# Reading a nanobody interface on a Fusobacterium histidine kinase

A phenylalanine on a β-strand is the landmark of this site, which spans strands, loops and helices of the target, a Fusobacterium histidine kinase (possibly just one domain of it).

Target sequence: MMIGIFNKTEITVHLAQEYLDFPMVSRSLARRILSNIDKFKVVFLDFENIETIGQGFADEIFRVFKNKHPEISVIPLNTNEEIDFMIKRATNTKF

Starting nanobody: DVQLQASGGGSVQAGGSLRLSCVASQNISNLEAMGWYRQVPGSQRERVALIADTKILYAGSVEGRFTISRDNAKNSIYLQMNNLKPEDSAVYYCRAYNNEFYWGQGTQVTVSS

The predicted pose of the binder on its target:
Amino acid sequence: MMIGIFNKTEITVHLAQEYLDFPMVSRSLARRILSNIDKFKVVFLDFENIETIGQGFADEIFRVFKNKHPEISVIPLNTNEEIDFMIKRATNTKF
Amino acid sequence: DVQLQASGGGSVQAGGSLRLSCVASQNISNLEAMGWYRQVPGSQRERVALIADTKILYAGSVEGRFTISRDNAKNSIYLQMNNLKPEDSAVYYCRAYNNEFYWGQGTQVTVSS
Repeated sequence: MMIGIFNKTEITVHLAQEYLDFPMVSRSLARRILSNIDKFKVVFLDFENIETIGQGFADEIFRVFKNKHPEISVIPLNTNEEIDFMIKRATNTKF
Repeated sequence: DVQLQASGGGSVQAGGSLRLSCVASQNISNLEAMGWYRQVPGSQRERVALIADTKILYAGSVEGRFTISRDNAKNSIYLQMNNLKPEDSAVYYCRAYNNEFYWGQGTQVTVSS
């Protein structure tokens, strides 16, 4: 049954399940994920079963998107230490 | 940097209750998320409860027994743990997220049969 996502202020994206066989390395995959979430106030990104992410992927989500949409909280769940490090590095990048 | 201080752990018999507290060094209304995690020796830390804005997530194993709450005036979150079971024994950690993750020191919870 389709759940009416327009009646919610939050969404959970289960990355391994929803993007099976996609390596989490590119900005283009990041942009695809982000294209469906810009109408929510809280976005949970579930990294269960994701071992690594690429620098471009992390940068697009945790720096570029968050700068464009400071009103949206993007909260990573079930990250390992490598992913936590990549997120921290992305958020500390400046132009 | 966010410093987190967790407290309230202890020993209790099965069926008992404990309340954990976590005080943050910053105004917690500025944090994107806060939560409680737990760890048994030899295992990864697992999420127990998380609060972000008005949204709350619980692990299935604690739903209905544990309640996370937030008091912005005291810069604190709490975990009310009711009907405790031996499998709830672990070191409990407070965690915050705002652009990166911050961990508090653990507080031990021990539930005896």

All structures and effects on binding here come from computation, and none from experiment. Each design edits the parent sequence, the best nanobody so far, and is compared with it. Numbering runs sequentially along each chain rather than by an antibody scheme.

## Design 1

Problem: Y97, in the binder's CDR3 loop, lies against target I75 and P76. Does Y97F tend to improve or spoil predicted binding?

Solution: It seems to do neither, so the parent sequence stays. F97 keeps those contacts, suggesting that the ring matters more than the hydroxyl. Elsewhere, binder N99 loses its hydrogen bond to target K66.

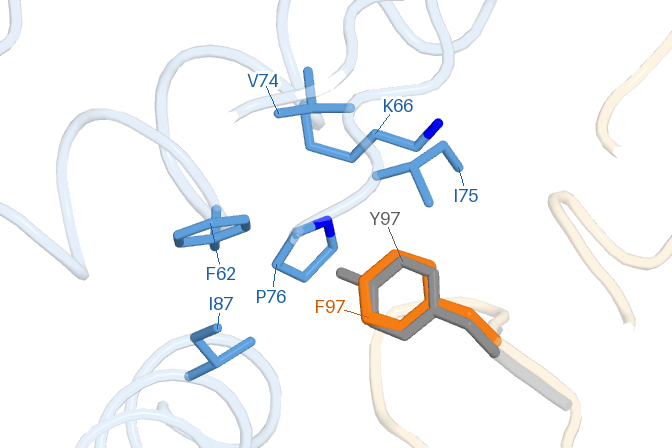
Y97F near target I75 and P76, with the old side chain gray, the new one orange and target residues blue. Here and below, any dashes link polar atoms that lie close in one sampled model; some don't hold up in repeat predictions, and the text doesn't count them.

## Design 2

Problem: A52, in CDR2, touches the landmark, target F44. Is predicted binding preserved, improved or reduced following A52I?

Solution: Greatly reduced, with no reliable model of the complex. The space beside F44 is probably too tight for isoleucine.

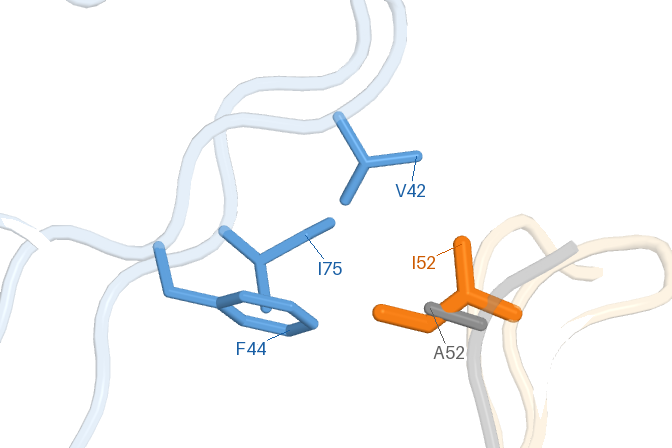
A52I beside target V42, F44 and I75.

## Design 3

Problem: E32 in CDR1 forms a salt bridge with target K66, and F101 in CDR3 rests on target P76 and D84. Suppose someone swapped in E32M and F101L. Would that be a predicted upgrade?

Solution: No, a steep downgrade, without a trustworthy docking arrangement. Losing the charge, the aromatic ring or both could be responsible.

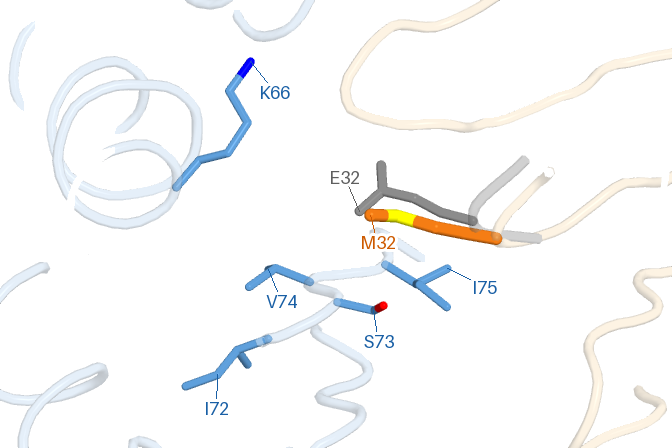
E32M near target K66, S73 and I75.

## Design 4

Problem: E100, in CDR3, lies along target K88 and pairs with its charge. Predicted gain, loss or no change from E100L?

Solution: A large loss, and the binder's placement becomes uncertain. Leucine likely makes a poor neighbor for the charged tip of lysine.

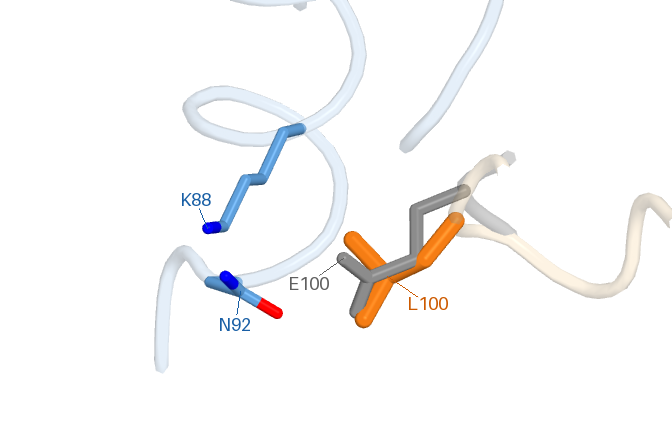
E100L near target K88 and N92.

## Design 5

Problem: L57, in CDR2, leans on target F44. Does L57M tend to improve or spoil modelled binding?

Solution: It tends to spoil it. M57 still touches F44 and also reaches target L77, so the contacts do not explain the decline.

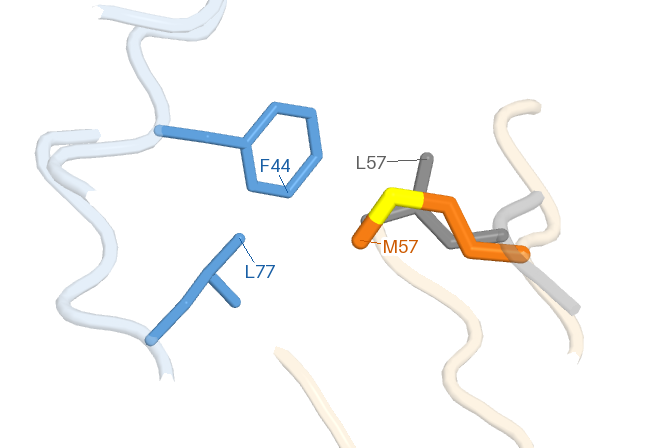
L57M beside target F44 and L77.

## Design 6

Problem: K55, in CDR2, hydrogen-bonds to target T9, touches F44 and forms a salt bridge with E10. Is predicted binding preserved, improved or reduced following K55D?

Solution: Sharply reduced, and no dependable complex emerges. Aspartate probably repels target E10 while offering little nonpolar surface to F44.

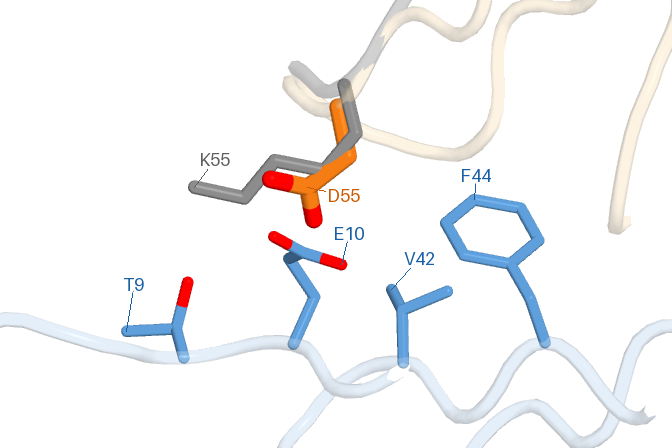
K55D among target T9, E10, V42 and F44.

## Design 7

Problem: Suppose E100S replaced the CDR3 glutamate paired with target K88. Would that be an upgrade for predicted binding?

Solution: No, a downgrade. S100 only grazes target K88 and T91. Serine is polar but seems too short to lie along the lysine.

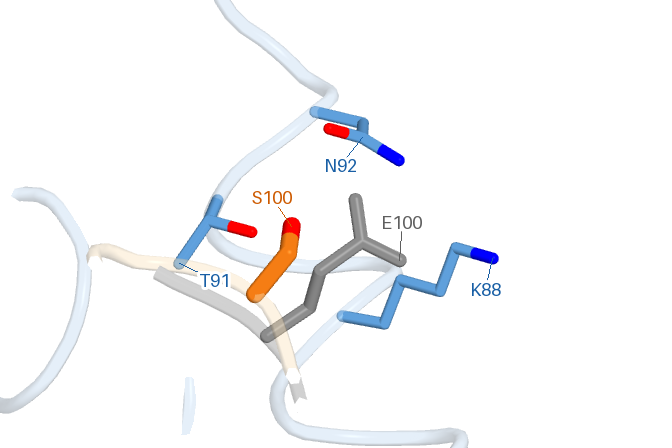
E100S near target K88, T91 and N92.

## Design 8

Problem: A33 in CDR1 touches target I75, and L57 in CDR2 touches target F44. Predicted gain, loss or no change from A33V with L57V?

Solution: A heavy loss, leaving the binding geometry unresolved. V33 may crowd I75, or V57 may fall short of F44, but the effects cannot be separated.

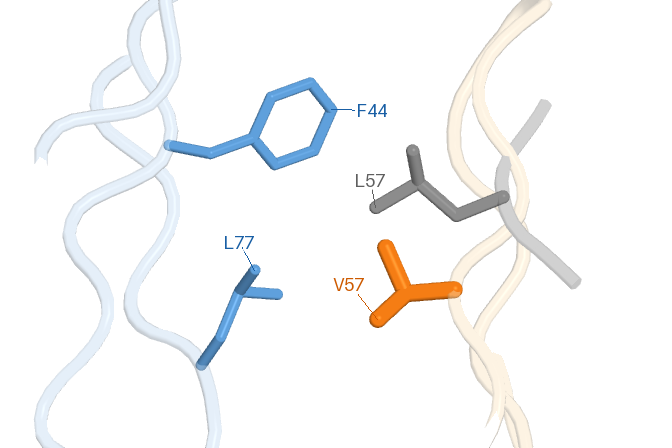
L57V beside target F44 and L77.

## Design 9

Problem: E32, in CDR1, pairs with target K66. Does E32Y tend to improve or spoil predicted binding?

Solution: It tends to spoil it badly, with no credible bound structure. Tyrosine removes the negative charge and adds bulk, and either could hurt.

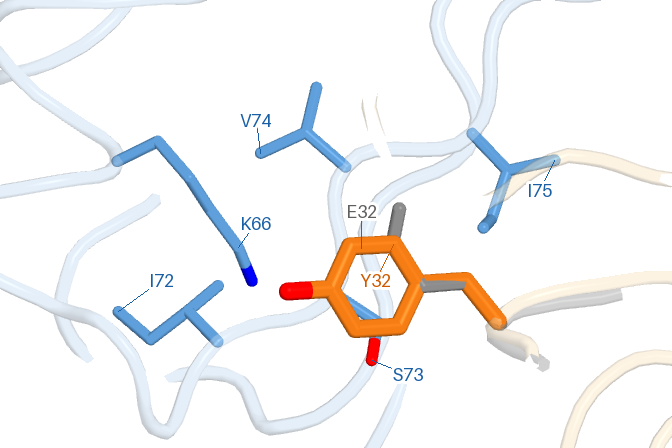
E32Y near target K66, S73 and I75.

## Design 10

Problem: N99, in CDR3, hydrogen-bonds to target K66 and rests on target T91, also bonding to it through the backbone. Is computed binding preserved, improved or reduced following N99T?

Solution: Reduced. T99 keeps the T91 contacts but drops the K66 bond. Design 1 lost that bond without penalty, so threonine's branched shape may instead strain the loop.

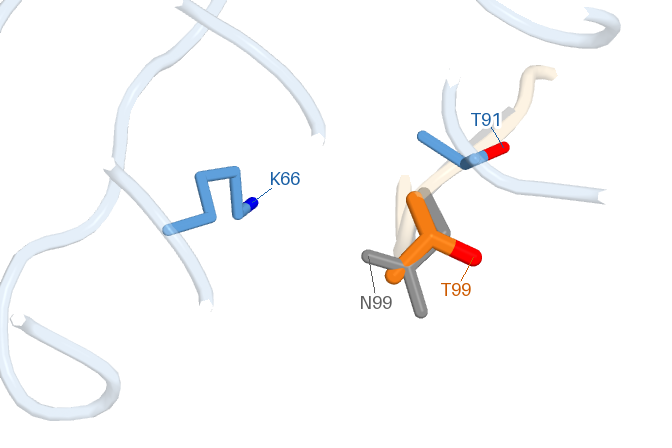
N99T near target K66 and T91.

## Design 11

Problem: E32 in CDR1 and N99 in CDR3 both reach target K66, and N99 also meets T91. Suppose someone swapped in E32D and N99G. Would that be a predicted upgrade?

Solution: Yes, an upgrade, and this becomes the parent sequence. D32 keeps the salt bridge and G99 the backbone bond to T91. Binder A52, K55 and Y97 gain contacts with target I75, V42 and I87, respectively. Smaller side chains may let the loops settle closer, though neither edit can be credited alone.

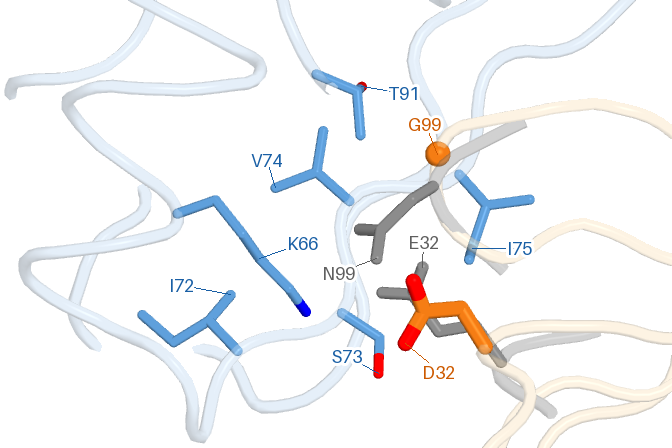
E32D and N99G near target K66, I75 and T91.

## Design 12

Problem: D53 in CDR2 touches target V42, and E100 in CDR3 touches target K88. Predicted gain, loss or no change from D53K with E100Q?

Solution: A large loss. Q100 hydrogen-bonds to target N92, but K53 finds no stable partner. Binder A52, K55 and L57 lose contacts with target I75, V42 and F44, respectively. New bonds from binder D32 and T54 to target S73 and E10 apparently cannot compensate.

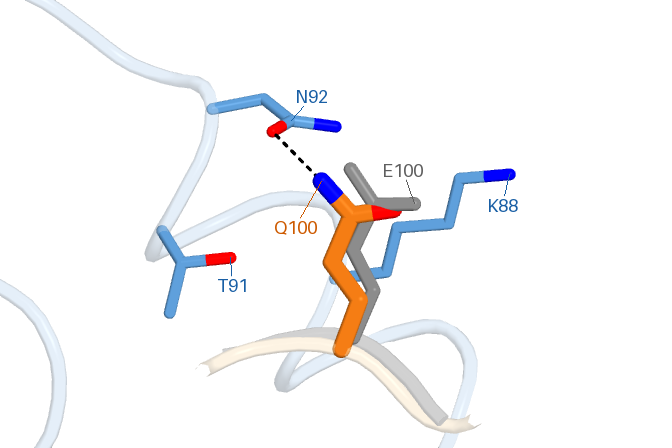
E100Q near target K88, T91 and N92.

## Design 13

Problem: D53, in CDR2, sits against target V42. Does D53K alone tend to improve or spoil predicted binding?

Solution: It tends to spoil it severely. K53 again lacks a lasting contact, and the same CDR2 contacts vanish, so this edit suffices to explain design 12. Repulsion from nearby target K41 may displace the loop.

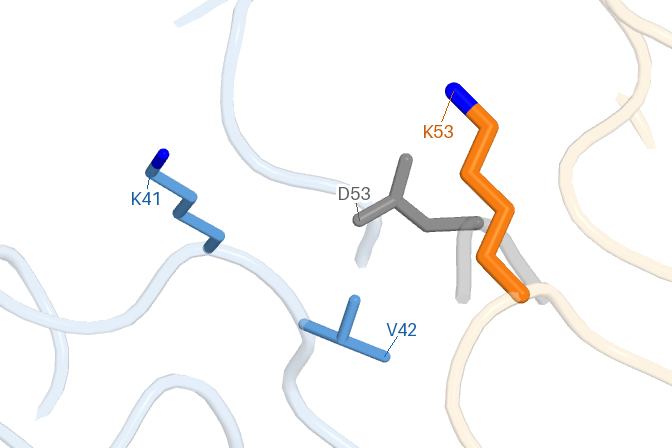
D53K beside target K41 and V42.

## Design 14

Problem: K55, in CDR2, now touches target V42 and F44, alongside its hydrogen bond to T9 and salt bridge with E10. Is predicted binding preserved, improved or reduced following K55V?

Solution: Improved, and the edit joins the parent sequence. V55 gives up both polar links but nestles against target E10, V42 and F44. Compact nonpolar packing seems worth more here than the salt bridge, and valine avoids the likely repulsion of aspartate.

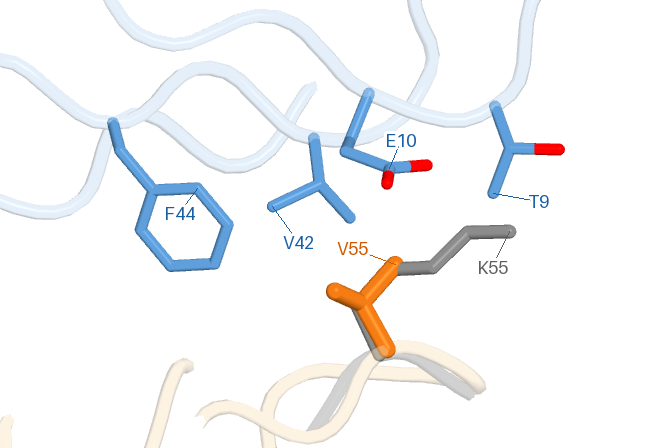
K55V among target T9, E10, V42 and F44.

## Design 15

Problem: E100, in CDR3, forms a salt bridge with target K88. Suppose someone swapped in E100Q alone. Would that be a predicted upgrade?

Solution: No, more of a wash, and E100 stays. Q100 lies along K88 without the salt bridge. Given the leucine and serine results, length and polarity appear to matter more than charge.

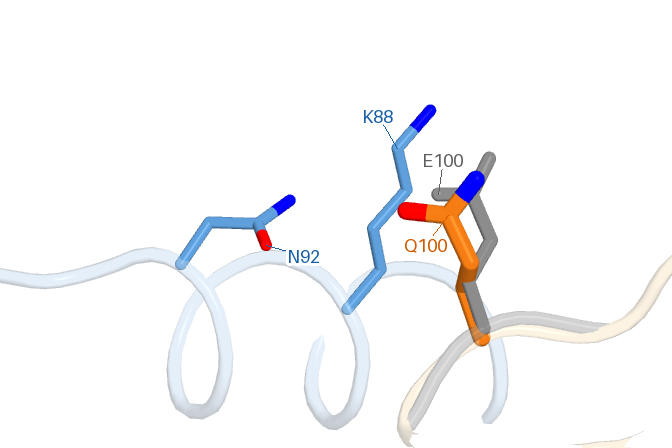
E100Q near target K88 and N92.

## Design 16

Problem: Y97, in CDR3, now touches target I75, P76 and I87. Predicted gain, loss or no change from Y97F in this parent sequence?

Solution: Essentially no change, so Y97 stays. F97 holds P76 and I87 but leaves I75, and binder A52 loses touch with target F44. The hydroxyl again looks dispensable.

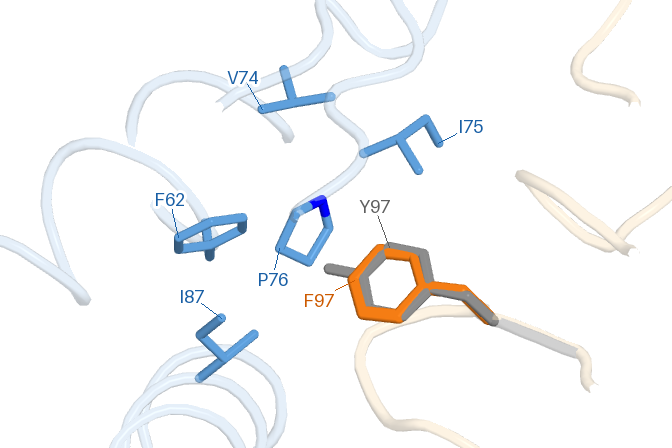
Y97F near target I75, P76 and I87.

## Design 17

Problem: In CDR3, Y97 covers target I75, P76 and I87, while E100 pairs with target K88. Do Y97K and E100P together tend to improve or spoil predicted binding?

Solution: They tend to spoil it drastically, and no convincing complex forms in the model. Lysine may put a charge on a nonpolar patch, and proline may distort the loop, but the blame cannot be divided.

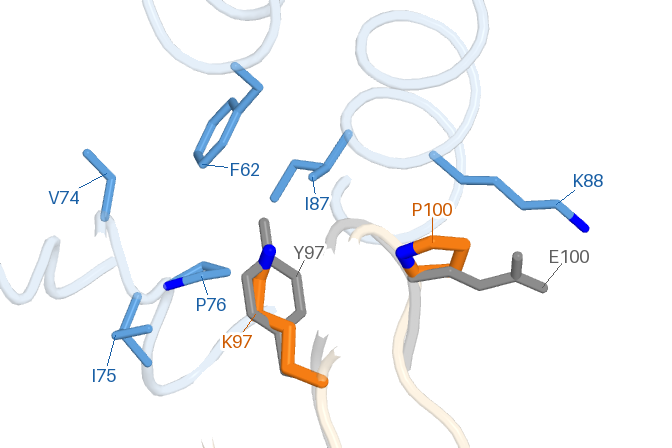
Y97K and E100P, laid onto the parent sequence's pose, near target I75, P76, I87 and K88.

## What this target wants from a binder

The best overall is design 14, which carries E32D, K55V and N99G. It is predicted to bind far better than the starting nanobody, and its interface is modelled with confidence.

Final nanobody: DVQLQASGGGSVQAGGSLRLSCVASQNISNLDAMGWYRQVPGSQRERVALIADTVILYAGSVEGRFTISRDNAKNSIYLQMNNLKPEDSAVYYCRAYNGEFYWGQGTQVTVSS

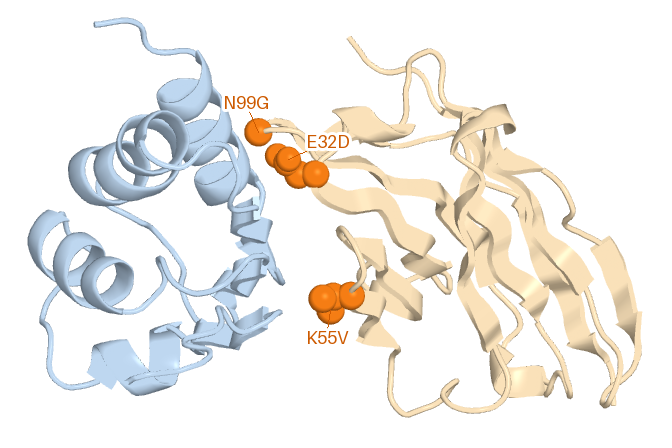
The whole final complex, with the target pale blue, the binder pale orange and side chains that differ from the start as orange spheres.

The predictions favor close-fitting nonpolar side chains around target F44: binder L50, a small A52, a compact V55, and leucine over methionine at 57. Binder A33 covers target I75, and either tyrosine or phenylalanine at 97 suits target P76 and I87. Binder F101 also rests on P76, though neither it nor A33 is tested alone.

Around this core, the predictions favor acids at binder 32 and 53, which pair with target K66 and K41 in the final model, and a long polar glutamate or glutamine at 100 beside target K88. Glycine at 99, favored together with D32, keeps the backbone bond to target T91. Binder R95 pairs with target D84 and framework R47 hydrogen-bonds to target N78, both untested by edits.

The predictions disfavor like charges facing each other, as with lysine at binder 53 or aspartate at 55. They also disfavor isoleucine at 52, tyrosine at 32, threonine at 99, and leucine or serine at 100.